# Mutations at the interface of a minibinder and a cotton FBD domain-containing protein

The starting design is a 91-residue minibinder that lays its first strand along an exposed strand edge of an FBD domain-containing protein from Gossypium, while its second helix covers the adjoining hydrophobic surface. All structures and outcomes described here are model predictions, untested by experiment.

Target: MVRGICDGQLSLQCFQNLKHLNLQFFPETSTTLPYSFIRSLPILHKLVIDNASICQIVQSEGLSDQERHTSAFYQLKELSLSQLPELTFKTFEPSLLSFKILTTLEVSRCHGFINLIAFSTAKCLRLLERLIIDDCEMIEEIIACEAEEIQGGIVFPKLKYLQLSCLPCLASFSLAHHSLEFPVLLMVMVTKCPKMRNFCQGDLSTPRLEQMHLTRDEEGELQWEGDLNTIIKHMFVEMNVQNSEVTEVTDQLPKLE

Starting design: MSDDDANRRRVKVDATFVKDPDATEADVRARFRQSIEFFADLLAAEVNGGKGPVDVVARVRISEDDEYNRLAPNITVRPSPSGRTTRDIRL

In silico complex, binder last:
């Protein structure tokens, strides 16, 4: 008697040594990655998904409650999501995406997000070293928070690099009143975020911040004084003065403190 | 020569594998082919939705230090009257 091997397992053995995968689709693509495919990737370290009309990264239909609350990926450390207009805060399933072990998250040209991650999800990003959010038209805040969910503050213990670029609707990193701590943050880039009036509403700690690129980048010319929140507030005032030059009748002197 | 060639929908797959010192060149090529065929199967719904053919183009490297193998489209997935896809392999 010959006993057959399960379909799909043999066809997926070719991926056991796959370390990096970059998938560039076309805009109409609605195909989502099957859970079984993701489970065939024991050493996948980096995943890039570009240019599709998917609302989920991993096809999760039929998963048990245990499977939905456990990451589908074994070793995924770096995730880059680009040009996924149907991906939204409500459809983005971070529990399946290795957020507890992720070291790099990049989201660019994903125009369906108004908020990127929930307060509870942000608390899980214990190993995140790099966060890059670029050219997302609709994002208003990075961390979404309901008043009833606030329990303490958020610490990003490993975050060393933060980039917020080309975010025309971004008002703040977090609008809720909670503390934000970035104990090892070394570099922040905030460029082309015209509506960003502060970094956060609550207490902010960035004790190791060395470089802030908060305008047009010219190497070695950036100087800063004061904390990140204060500088962003001043940058916001300066942009609004420039944008209102035709109607500005008052003193030409900006108010610096 | 078909006008479809100029307007083809394309999925690009860049894959980096960990070097397997026991793998032969034939093993590597088989892995590459199997990977392309998997993505062709995955995209069958896009083709069967009546949107025309889809090319699956892959580049593969064995280490982060290696250059990607530059390949033309490797496989074209086309609709058929039976609702199954057909495949043309082009090297």
């Amino acid at each position: 008697m010959v006993r057959g091997i399960c379909d799909g397992q043999l066809s997926l053995q070719c991926f056991q040594n796959l370390k990096h995968l970059n998938l560039q689709f076309f805009p109409e693509t609605s195909t989502t990655l099957p859970y079984s495919f993701i489970r065939s990737l024991p050493i996948l370290h980096k995943l890039v998904i570009d240019n599709a009309s998917i609302c989920q990264i991993v096809q999760s239909e039929g998963l048990s409650d245990q499977e939905r609350h456990t990451s589908a990926f074994y070793q995924l450390k770096e995730l880059s999501l680009s040009q996924l207009p149907e991906l939204t805060f409500k459809t983005f399933e971070p529990s399946l995406l290795s957020f507890k072990i992720l070291t790099t998250l990049e989201v660019s040209r994903c125009h369906g997000f108004i908020n990127l991650i929930a307060f509870s999800t942000a608390k899980c990003l214990r190993l995140l070293e790099r966060l890059i959010i670029d050219d997302c038209e609709m994002i208003e805040e990075i961390i979404a928070c309901e008043a009833e969910e606030i329990q303490g503050g958020i610490v990003f213990p490993k975050l060393k690099y933060l980039q917020l670029s080309c975010l025309p609707c971004l008002a703040s990193f977090s609008l809720a009143h909670h503390s934000l701590e970035f104990p090892v943050l070394l570099m922040v880039m905030v460029t082309k975020c015209p509506k960003m009036r502060n970094f956060c509403q609550g207490d902010l700690s960035t004790p190791r911040l060395e470089q802030m690129h908060l305008t047009r980048d010219e190497e070695g010319e950036l100087q800063w004084e004061g904390d990140l929140n204060t500088i962003i507030k001043h940058m916001f005032v300066e942009m609004n003065v420039q944008n209102s030059e035709v109607t500005e009748v008052t003193d030409q002197l900006p108010k610096l403190e | 020569m078909s006008d479809d060639d100029a307007n083809r929908r394309r999925v690009k797959v860049d894959a980096t594998f960990v070097k397997d010192p026991d793998a032969t060149e034939a093993d590597v090529r088989a892995r590459f082919r199997q990977s392309i065929e998997f993505f062709a199967d995955l995209l069958a719904a896009e083709v069967n939705g009546g949107k025309g053919p889809v090319d699956v183009v892959a580049r593969v490297r064995i280490s982060e230090d290696d250059e990607y193998n530059r390949l033309a489209p490797n496989i074209t997935v086309r609709p058929s009257p039976s609702g199954r896809t057909t495949r043309d392999i082009r090297l």

Binder Lys12, Asp14, Thr16 and Val18 form backbone hydrogen bonds along the target from Gln24 to Asn17. On the helix, binder Phe38 and Phe39 meet around target Phe15, and binder Glu46 reaches the target loop at Thr29 to Thr31. Each mutant is made from and compared with the parent sequence, the best design up to that point.

## T16R/V18P/E46N

Binder Thr16 pairs with the backbone of target Lys19 and His20, Val18 with target Asn17, and Glu46 hydrogen-bonds to target Ser30 and Thr31. The mutant ranks far lower. No reliable complex is predicted. Proline lacks the amide hydrogen used in strand pairing, although any of the mutations could contribute.

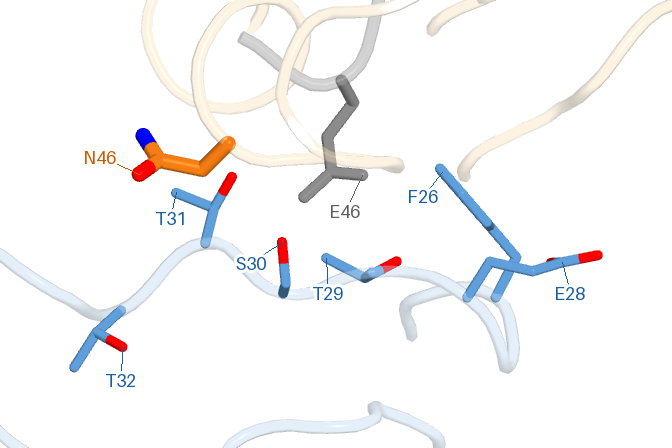
E46N, overlaid on the parent pose, beside target Phe26 and Glu28 to Thr32, with the old side chain gray, the new orange and the target blue. Dashes in these pictures mark polar contacts in a single prediction; the description keeps to bonds found in a majority of the models.

## T16N/L42H/E64Q

Binder Thr16 rests against target His20, and Leu42 against target Thr31 and Pro34; Glu64 has no stable contact. The calculation strongly disfavors this combination. Asn16 keeps its contacts, but His42 leaves both partners and only grazes target Ile5. Lost hydrophobic packing may explain part of the decline.

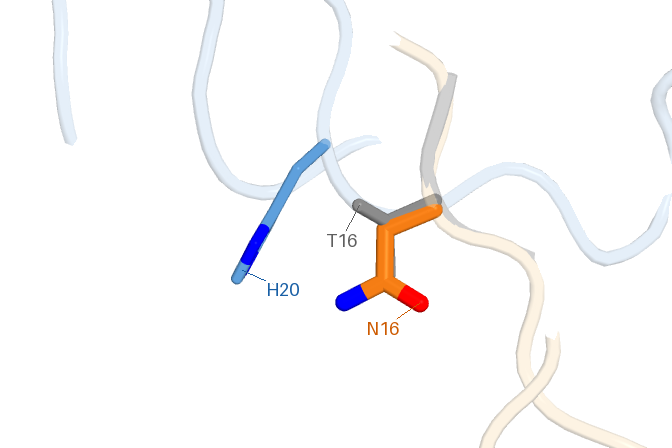
T16N beside target His20.

## L43E

Binder Leu43, on the second helix, only brushes target Phe25 and Thr29. Glutamate here ranks far lower. The binder has no dependable placement, perhaps because a carboxylate near the aromatic ring would shed water without adequate compensation.

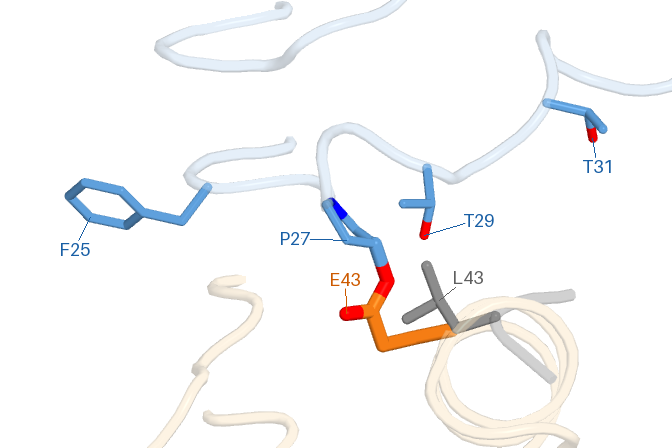
L43E among target Phe25, Pro27, Thr29 and Thr31.

## N7Q/A15L/A23E

Binder Ala15, on the pairing strand, lightly touches target Leu18, His20 and Leu21, whereas Asn7 and Ala23 have no lasting contact. This mutant ranks higher and becomes the parent sequence. Leu15 packs against both target leucines, and binder Leu43 settles onto target Phe25. Better filling of hydrophobic space is the likely reason, though A15L is not tested alone.

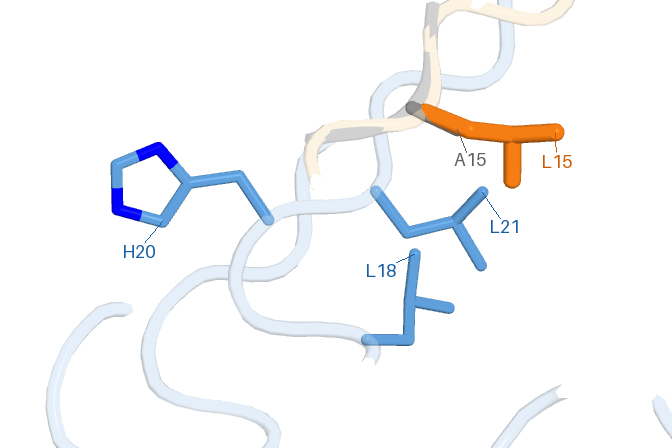
A15L with target Leu18, His20 and Leu21.

## D3A

Binder Asp3 lies in the first helix, without a steady target partner. Alanine is favored and is carried forward. It makes no contact either, and binder Glu46 loses a hydrogen bond to target Ser30, so the interface does not explain the gain.

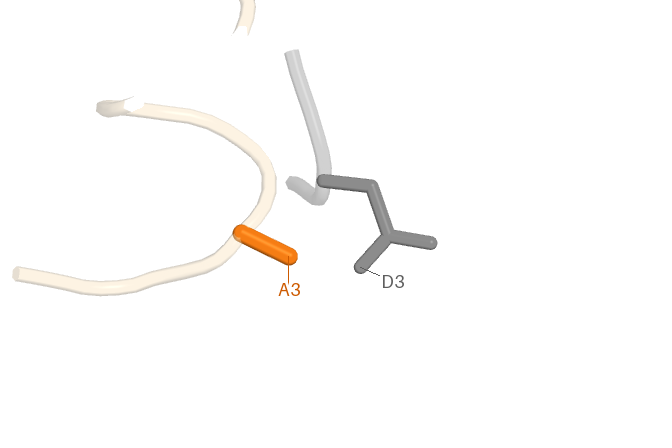
D3A, with the earlier binder overlaid on the new pose and no target residue near enough to draw.

## T16D

Binder Thr16 pairs with the target strand and leans on its His20. The mutant falls far below the parent sequence in rank. Asp16 keeps these contacts, but the pose shifts and binder Leu15 loses target Leu21. Threonine's β-branched side chain suits an extended backbone and may hold this strand in place better.

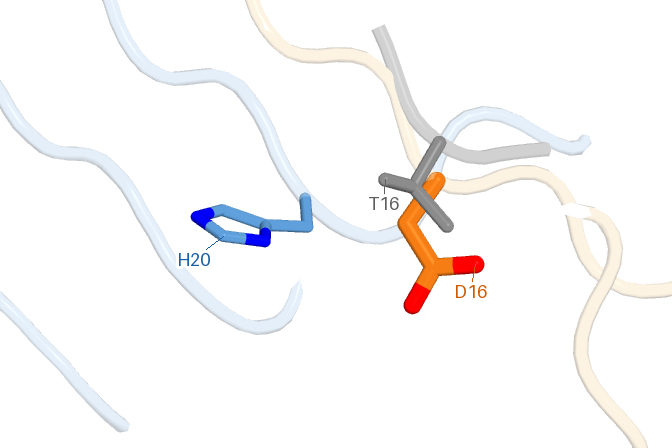
T16D next to target His20.

## L15F/S35Q/L43E

Binder Leu15 contacts target Leu18 and Leu21, Ser35 contacts target Phe15, and Leu43 contacts target Phe25 and Thr31. Together the mutations are heavily disfavored. No convincing complex emerges. L43E was already damaging alone, so little can be inferred about the other two.

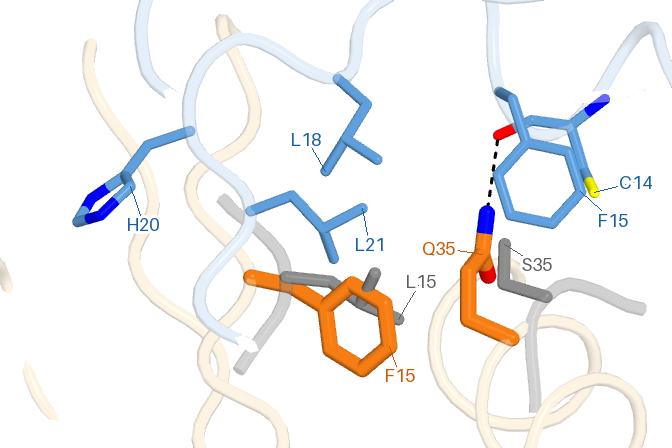
L15F and S35Q with target Cys14, Phe15, Leu18, His20 and Leu21.

## V11Q/T16S/F39Y

Binder Val11 packs against target Phe25 and Phe26, Thr16 against target His20, and Phe39 against target Phe15, Leu21, Leu23 and Phe37. The mutant ranks much lower. Its placement is uncertain. Removing β-branching from the strand and adding a hydroxyl to a greasy pocket are both plausible costs.

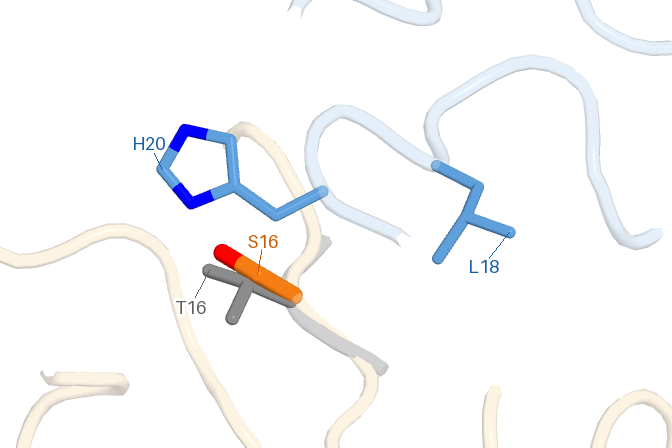
T16S near target Leu18 and His20.

## D14H/F39W/L42V

Binder Asp14 pairs with the backbone of target Asn22, Phe39 occupies the hydrophobic pocket, and Leu42 covers target Thr31 and Pro34. The calculation strongly disfavors this set. It finds no trustworthy pose. Tryptophan may be too bulky and valine too short, but their effects cannot be separated from that of D14H.

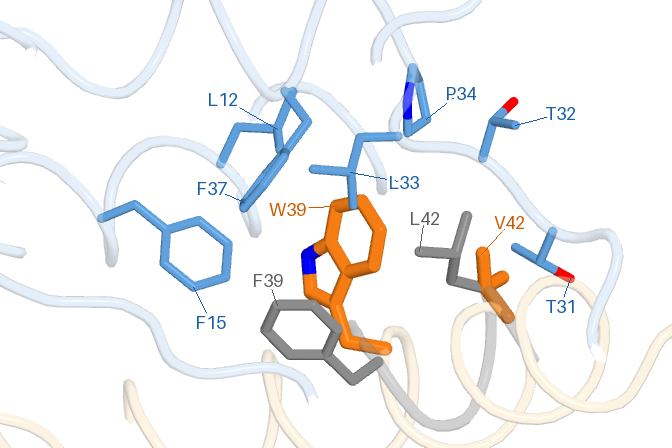
F39W and L42V, overlaid on the parent pose, with target Leu12, Phe15, Thr31 to Pro34, and Phe37.

## L15I/F38S

Binder Leu15 lies against target Leu18 and Leu21, and Phe38 against target Leu12, Phe15 and Phe37. This pair ranks far lower. The complex is no longer predicted with confidence. Serine cannot replace the ring's broad nonpolar surface, which probably matters, though isoleucine may also fit poorly.

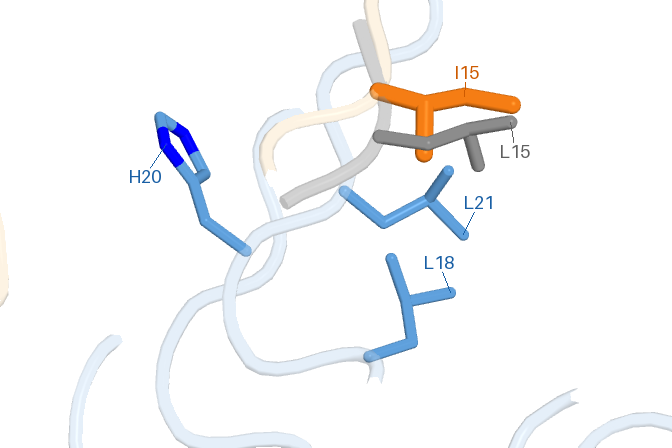
L15I among target Leu18, His20 and Leu21.

## Q34G/S35V/E46N

Along the binder helix, Gln34 touches target Cys14, Ser35 touches target Phe15, and Glu46 grips the backbone of target Ser30 and Thr31. The mutant is disfavored. Val35 keeps its partner, but Gly34 makes only glancing contact, Asn46 retains only a hydrogen bond to target Thr31, and binder Phe39 loses target Leu21 and Phe37. A more flexible helix and shorter reach to the loop could both contribute.

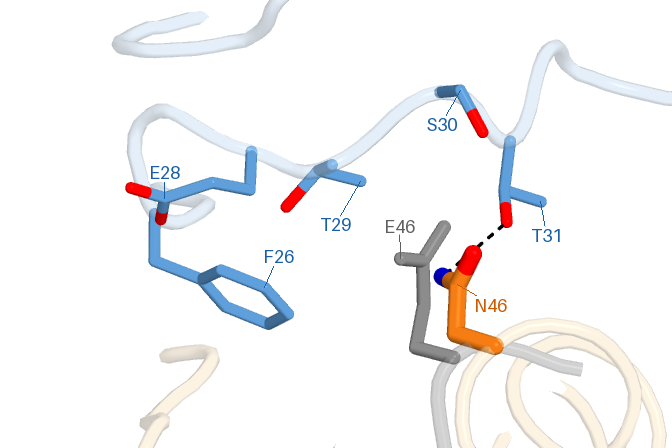
E46N beside target Phe26 and Glu28 to Thr31.

## K12R/F17I

Binder Lys12 pairs with target Gln24, while Phe17 packs against target Asn17 and Leu18. The ranking drops sharply. Arg12 preserves its contacts, but Ile17 scarcely reaches its partners, the pose shifts, and several helix contacts disappear. The lost ring is the likelier cause, although it is not isolated.

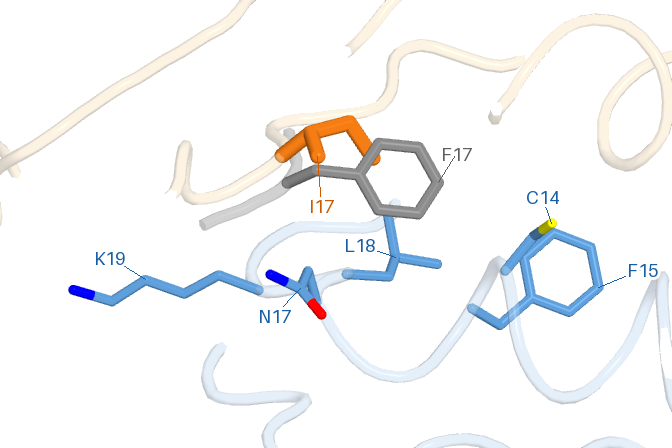
F17I with target Cys14, Phe15 and Asn17 to Lys19.

## F39K

Binder Phe39 sits among target Phe15, Leu21, Leu23 and Phe37. Lysine is strongly disfavored. No credible pose remains, presumably because a charge is costly to bury here. Together with the tyrosine and tryptophan mutants, this suggests a pocket selective for both shape and nonpolar character.

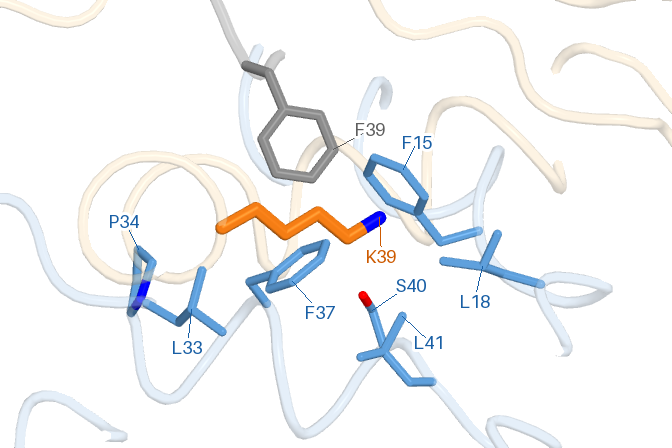
F39K, overlaid on the parent pose, with target Phe15, Leu18, Leu33, Pro34, Phe37, Ser40 and Leu41.

## E46H

Binder Glu46 touches target Phe26 and Thr29 and hydrogen-bonds to the loop at Ser30 and Thr31. Histidine ranks lower. It keeps only the contact with target Phe26. A carboxylate on a long side chain seems better able to accept hydrogen bonds from the loop's backbone amides.

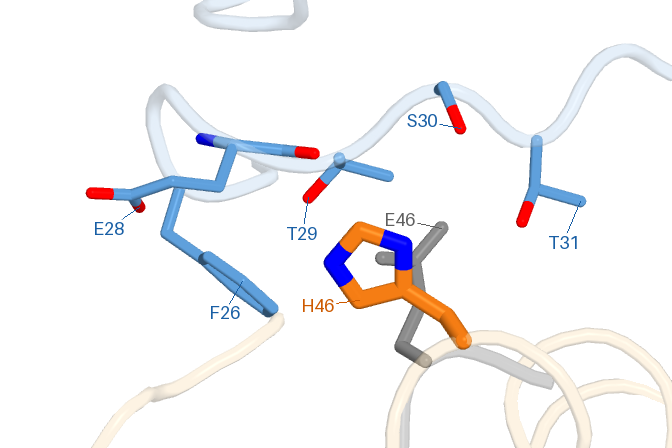
E46H near target Phe26 and Glu28 to Thr31.

## D14T/L43Y

Binder Asp14 pairs with target Asn22, and Leu43 rests on target Phe25 and Thr31. The mutant ranks well below the parent sequence, a large loss. Thr14 keeps the pairing, and Tyr43 touches target Phe25 and Pro34. Target Phe26 exchanges binder Arg9 and Val11 for Arg10, while binder Leu15 loses target Leu21. The larger ring may disturb the fit, though D14T could share responsibility.

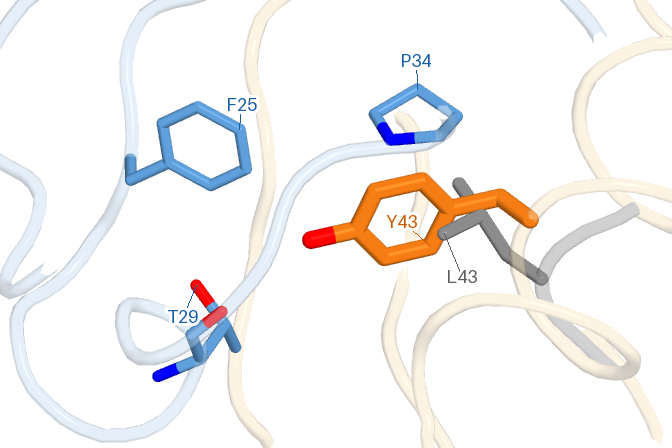
L43Y with target Phe25, Thr29 and Pro34, the earlier binder overlaid on the new pose.

## T16R/E46Q

Binder Thr16 lies against target His20, and Glu46 engages the backbone of target Ser30 and Thr31. These mutations are strongly disfavored. Arg16 keeps its contacts, but binder Leu15 loses target Leu21, as with T16D. Gln46 hydrogen-bonds to the loop's side chains but no longer to its backbone. Both strand and loop attachments may therefore be weakened.

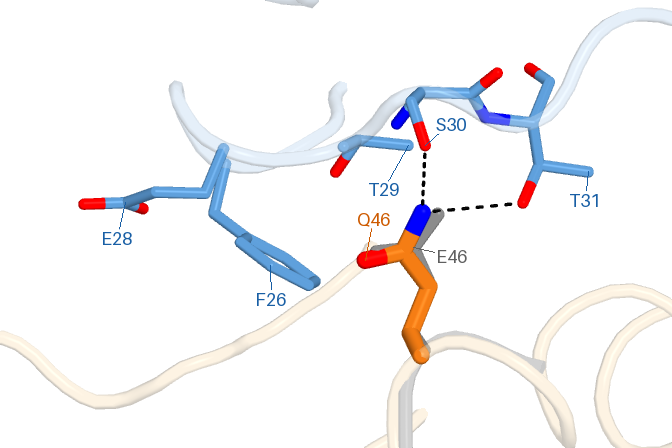
E46Q beside target Phe26 and Glu28 to Thr31.

## R31M/P73V

Binder Arg31, on the second helix, contacts target Cys14; Pro73, in the third strand, has no stable partner. The mutant ranks higher and both mutations are kept. Met31 still touches target Cys14. Binder Arg9 moves to target Glu28 and Thr29, and Arg10 replaces Arg9 and Val11 on target Phe26. Methionine may better suit the weakly polar cysteine, and valine may stabilize the binder's sheet, but neither is tested alone.

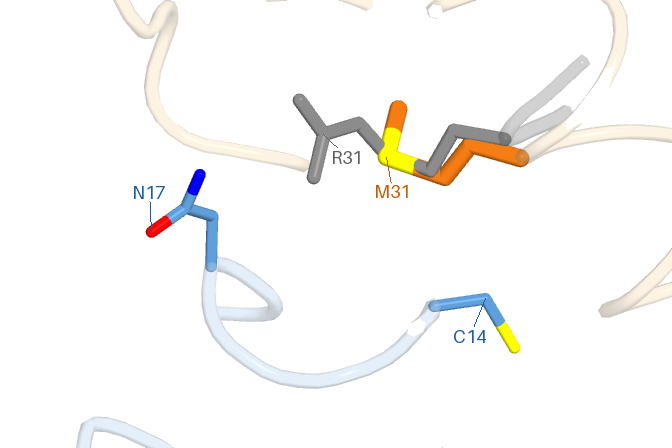
R31M with target Cys14 and Asn17.

## The resulting design

The best design carries D3A/N7Q/A15L/A23E/R31M/P73V and ranks far higher than the start. Its interface is confidently predicted and includes a salt bridge between binder Arg10 and target Glu28.

Final design: MSADDAQRRRVKVDLTFVKDPDETEADVRAMFRQSIEFFADLLAAEVNGGKGPVDVVARVRISEDDEYNRLAVNITVRPSPSGRTTRDIRL

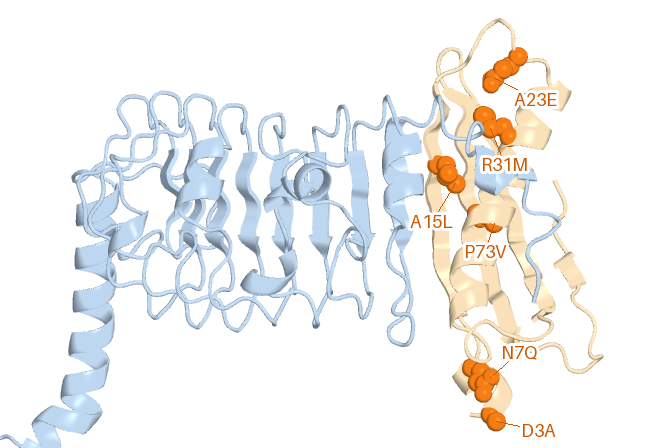
The whole complex, with the target pale blue, the binder pale orange and side chains that differ from the start as orange spheres.

## What the target wants from a binder

The predictions favor a binder strand paired along target Asn17 to Gln24, with threonine at binder position 16 and leucine at 15 packed against target Leu18 and Leu21. On the helix, they favor Phe39 in the hydrophobic pocket, leucine at 43 near target Phe25, and Glu46 accepting hydrogen bonds from target Ser30 and Thr31. Evidence from combined mutations also supports binder Phe17, Phe38 and Leu42 as nonpolar contacts, and Met31 beside target Cys14.

The calculation argues most directly against charge at binder positions 39 and 43, aspartate at 16 and histidine at 46. Less certainly, it disfavors proline in the pairing strand, larger rings at 39 or 43, and smaller side chains at 17, 38 or 42.